# Mutating a minibinder against a Saprospirales DUF6624 protein

The site on this DUF6624 domain-containing protein from Saprospirales posed a mixed chemical problem: a binder had to cover a leucine-rich helical surface while accommodating the arginines, aromatic rings and polar groups around it. The starting design, a 71-residue minibinder, met it mainly with its first and third helices.

Target: MAYYFRYIEGLVQSGDLHPERLALLTDRLLVFNDYKQVYGSQIVNGELHPIENPDSVDYRRLEIGLEPLSEYLERFDLE

Starting design: MSLAIERMIAVVEARSEKYLKVAEELKKEGIISPEQYEELVSMIKTGNYNIEALVEILEDILDYLEKKRRQ

Structures and outcomes alike were computed, without experimental confirmation. Each candidate was compared with the parent sequence, the best design up to that point. Residues belong to the binder unless marked as the target's.

## V to I at position 11, R to K at position 69

With these mutations in place, the target was predicted to be engaged about as well as by the parent sequence, which was retained. In helix 1, V11 had rested against target L29, N33 and Y35, whereas the larger I11 met target L29 and L30. In helix 3, K69 only grazed target F32, which R69 had covered.

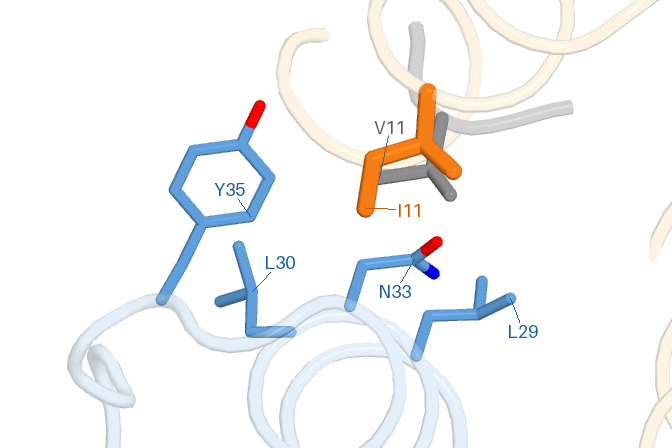
V to I at position 11 beside target L29, L30, N33 and Y35, with the old side chain gray, the new one orange and target residues blue. In every panel, a dashed line is a polar contact in that particular model; the text follows the consensus of the predictions, so the two can differ.

## A to V at position 4, K to Q at position 18

For this variant, predicted affinity held roughly steady, and the parent sequence stayed. In helix 1, V4 kept alanine's packing against target L22, T26 and Y39 but lost the backbone hydrogen bond to target T26. Q18 gave up only glancing contacts with target F32 and N33.

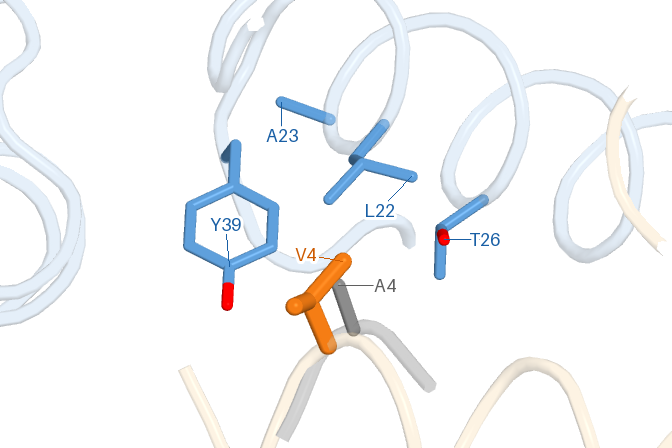
A to V at position 4, with target L22, A23, T26 and Y39.

## E to K at position 59, L to M at position 65

When these helix 3 mutations were applied, predicted binding weakened, and neither was kept. E59 had formed a salt bridge with target R21 and lain against target L25, while K59 merely brushed target L25 and R28. M65 still met target F32, so a positive charge among arginines seemed the likelier cause.

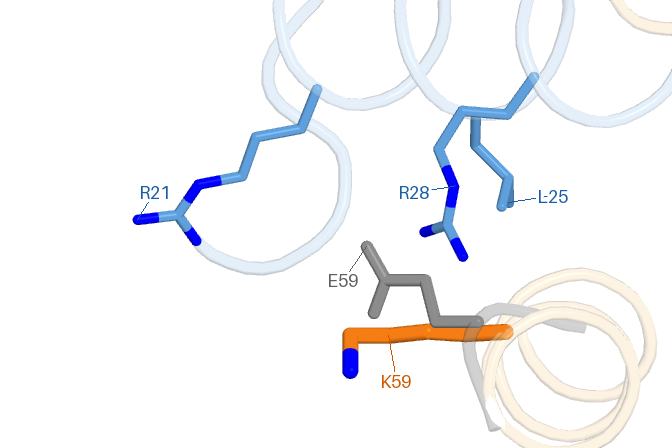
E to K at position 59, with target R21, L25 and R28.

## L to V at position 3, L to V at position 65

Introduced into the parent sequence, these mutations produced a large loss in predicted binding and were discarded. L3, early in helix 1, had reached target V38 and R60, but the shorter V3 only skimmed target V38 and Y39. V65 still touched target F32, although neighboring E66 no longer did. Reduced reach and valine's lower helix propensity could both have contributed.

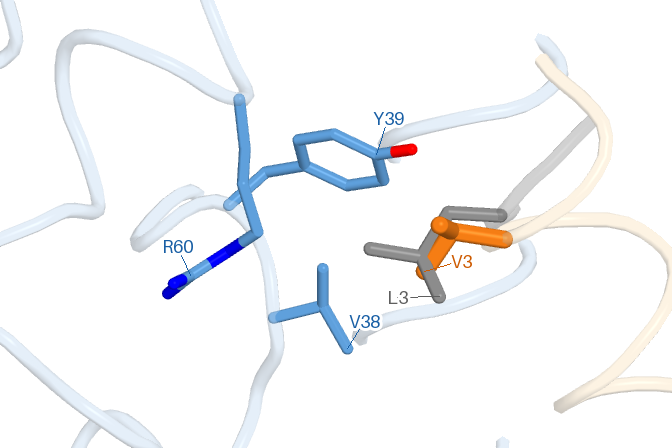
L to V at position 3, with target V38, Y39 and R60.

## R to H at position 7, R to Q at position 15

Benchmarked against the parent sequence, this variant ranked about equally for predicted binding and was not adopted. H7 lost the salt bridge to target E52 but kept target L30 and added target V38. Q15 lost arginine's hydrogen bonds to target N33. Neither helix 1 arginine therefore appeared essential.

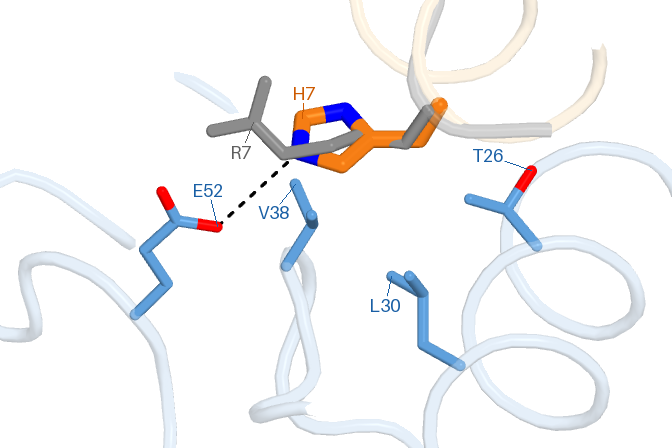
R to H at position 7, with target T26, L30, V38 and E52.

## Y to R at position 49, E to A at position 52

Edited this way, the binder was expected to bind far less strongly, so the parent sequence stood. Loop residue Y49 had only grazed target Y4, and the binder's E52, in helix 3, had grazed target L11 and D16. Neither replacement made lasting contact. Such faint interactions did not explain the size of the loss.

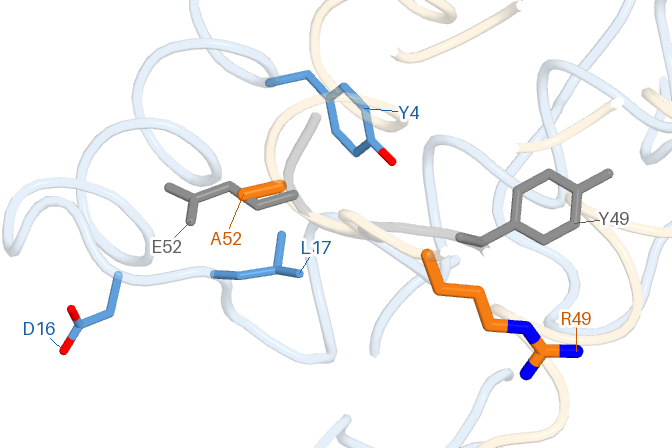
Y to R at position 49 and E to A at position 52, with target Y4, D16 and L17.

## A to E at position 14, R to K at position 15

With these helix 1 mutations in place, the target was predicted to be engaged better, and the candidate became the parent sequence. A14 had made no lasting contact, whereas the longer, polar E14 hydrogen-bonded to target Y35. K15 stayed against target N33 without arginine's hydrogen bonds. The new bond was a plausible source of the gain, though neither mutation was tested alone.

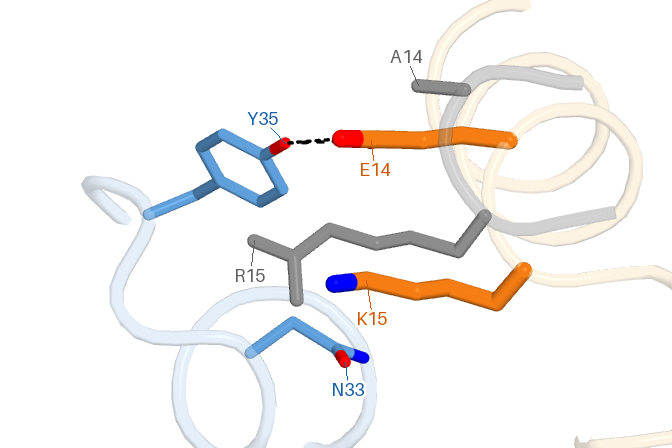
A to E at position 14 and R to K at position 15, with target N33 and Y35.

## E to Q at position 14, L to V at position 62

For this variant, predicted affinity declined, and both mutations were dropped. Q14 preserved the hydrogen bond to target Y35. In helix 3, V62 kept target R28 and L29 but fell short of target F32, and R69 lost its hydrogen bond to that residue's backbone. Poorer coverage of the ring may have been responsible, although position 14 also lost its charge.

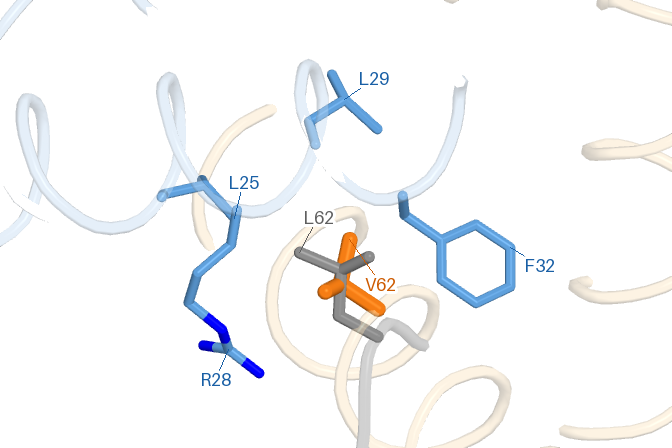
L to V at position 62, with target L25, R28, L29 and F32.

## M to L at position 1, Y to L at position 49

When these loop mutations were applied, predicted binding weakened sharply, and the parent sequence remained. M1 had touched target P19 and L22, and L1 kept only the latter. L49 lost tyrosine's light contact with target Y4 and Y7. These changes seemed too small for the outcome, but this was another large loss involving Y49.

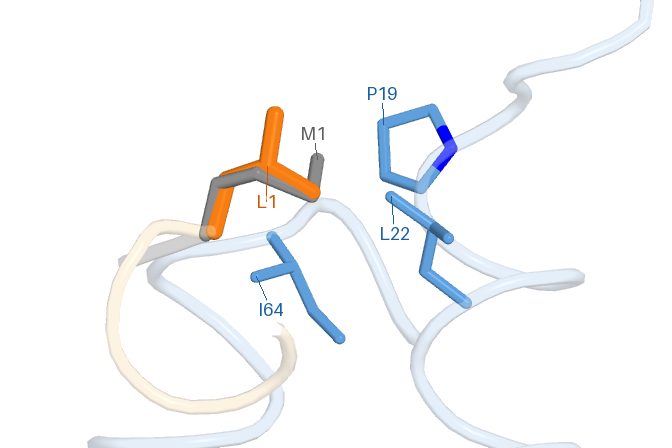
M to L at position 1, with the old binder overlaid on the new pose beside target P19, L22 and I64.

## E to N at position 59, E to P at position 66

Introduced into the parent sequence, these mutations produced a large loss in predicted binding and were rejected. Neutral N59 gave up the salt bridge to target R21, and P66 gave up the one to target R28. Both P66 and R69 loosened from target F32. Lost charge pairing probably mattered, and proline may also have distorted helix 3.

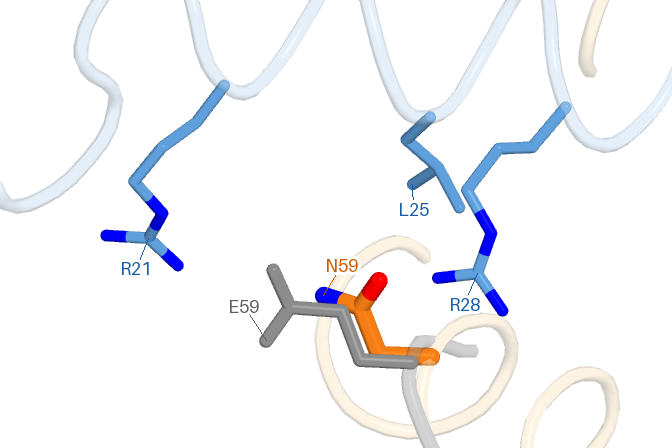
E to N at position 59, with target R21, L25 and R28.

## K to G at position 15, L to Y at position 62

Benchmarked against the parent sequence, this variant ranked far lower for predicted binding and was set aside. G15 no longer touched target N33. Y62 hydrogen-bonded to that asparagine and kept target L29 and F32, but left target R28, while Y19 lost target L29. The bulky ring may have disturbed packing, and glycine may have destabilized helix 1.

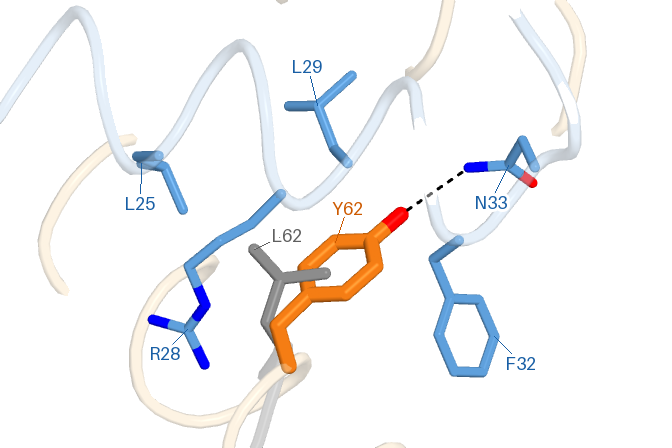
L to Y at position 62, with target L25, R28, L29, F32 and N33.

## K to R at position 15, Y to R at position 49

Edited this way, the binder was expected to bind far less strongly, and the parent sequence was kept. R15 added hydrogen bonds to target N33 and Y35, while R49 lost its hold on the target, and nearby I51 lost target I8. Every replacement of Y49 had now accompanied a large loss. The tyrosine may have supported the binder's fold or pose, though it was never mutated alone.

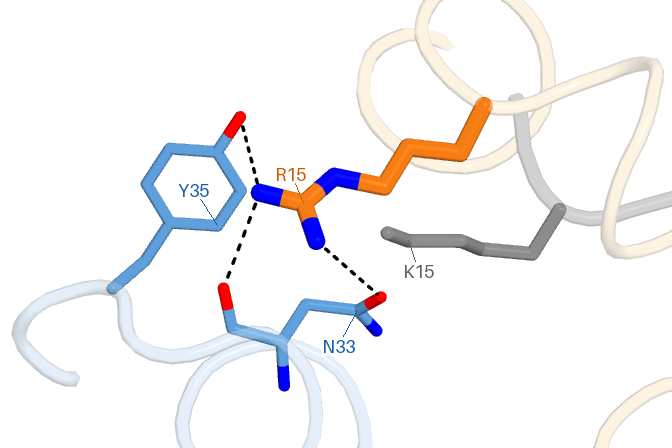
K to R at position 15, with target N33 and Y35.

## M to F at position 1, L to I at position 3

With these N-terminal mutations in place, the target was predicted to be engaged less well than by the parent sequence, which was retained. F1 added target V12 to methionine's contacts with target P19 and L22, and I3 still reached target V38 and R60. The contacts did not account for the decline.

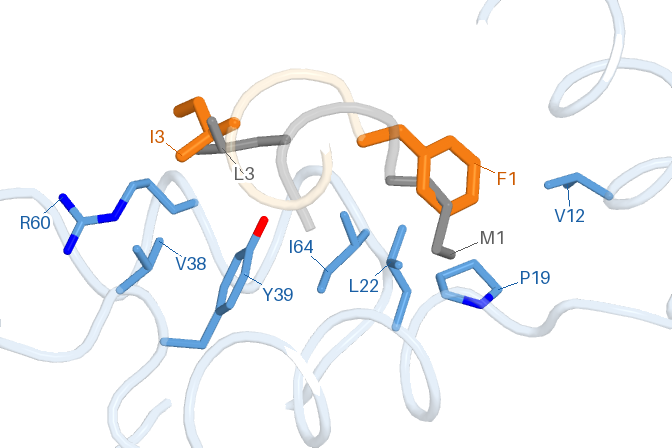
M to F at position 1 and L to I at position 3, with target V12, P19, L22, V38, Y39, R60 and I64.

## M to I at position 8, E to P at position 56

For this variant, predicted affinity improved, and it became the parent sequence. In helix 1, I8 kept methionine's contacts with target L22, L25 and L29 and added target T26, suggesting that a compact, branched side chain suited this hydrophobic patch. P56, like E56, only grazed target R21. Nearby in helix 3, however, V55 settled against that arginine and the binder's E52 hydrogen-bonded to target S14, so either mutation could have helped.

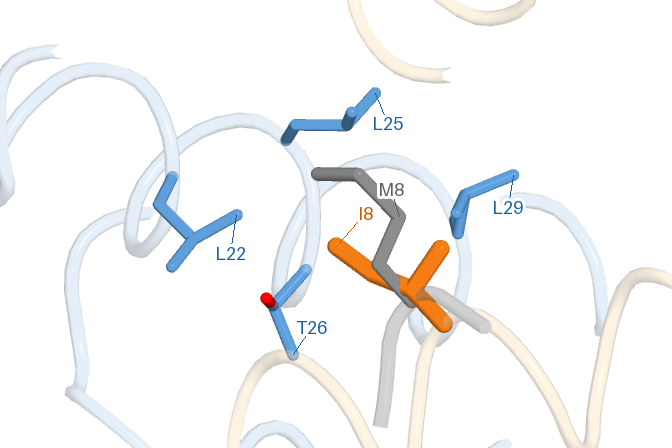
M to I at position 8, with target L22, L25, T26 and L29.

## I to M at position 8, R to K at position 69

When these mutations were applied, predicted binding weakened, and neither was carried forward. M8 lost target T26, and K69 lost both the packing against target F32 and the hydrogen bond to its backbone. Because K69 had been tolerated earlier, the result pointed toward a preference for I8, although R69 had gained its hydrogen bond since that candidate.

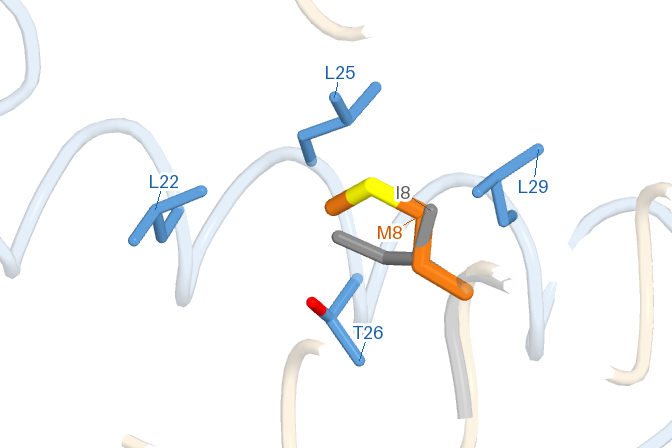
I to M at position 8, with target L22, L25, T26 and L29.

## L to I at position 3, L to M at position 58

Introduced into the parent sequence, these mutations produced essentially no net change in predicted binding and were not adopted. I3 kept target V38 but lost target R60, and M58, in helix 3, covered target L25 as leucine had. This tolerance of I3 hinted that F1 lay behind the earlier decline, although the parent sequence had changed.

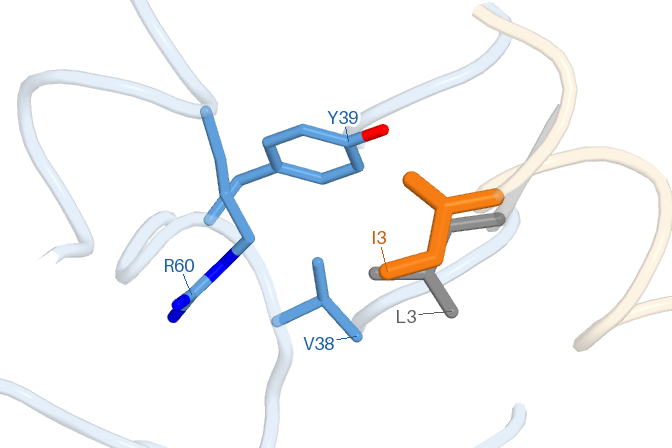
L to I at position 3, with target V38, Y39 and R60.

## The resulting design

The best design ranked above the start for predicted binding and had a confidently modelled interface. It carried M to I at position 8, A to E at position 14, R to K at position 15 and E to P at position 56.

Final design: MSLAIERIIAVVEEKSEKYLKVAEELKKEGIISPEQYEELVSMIKTGNYNIEALVPILEDILDYLEKKRRQ

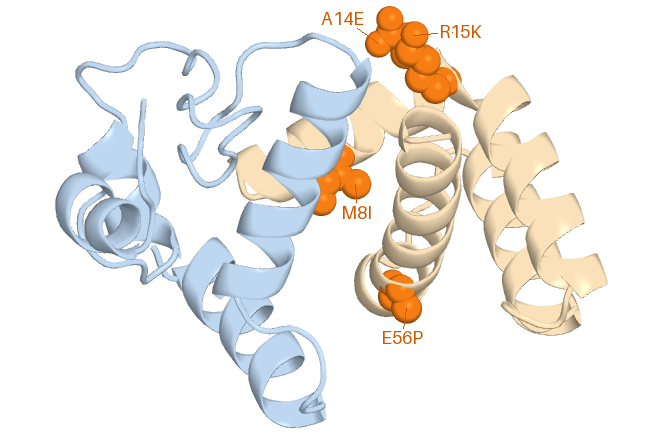
The final complex, with the target pale blue, the binder pale orange and side chains that differ from the start as orange spheres.

## What the predictions favored at this site

The predictions favored a hydrophobic center, with A4, I5, I8, V11, V55, L58 and L62 covering target L22, L25 and L29. Isoleucine appeared to suit position 8, and leucine position 62, where it also reached target F32 alongside L65 and R69. Position 3 appeared to need leucine or isoleucine to reach target V38.

At the rim, they favored acidic residues facing the arginines, with E59 opposite target R21, and D63 and E66 opposite target R28. A hydrogen-bonding side chain at position 14 suited target Y35, whereas extra hydrogen bonds from positions 15 or 62 did not ensure a predicted gain.

Candidates fared worse when they replaced M1, Y49 or E59, shortened L3, L62 or L65 to valine, or carried G15, Y62 or P66. Proline was accepted at position 56, nearer the start of helix 3. Because all mutations came in pairs, these preferences remained inferences.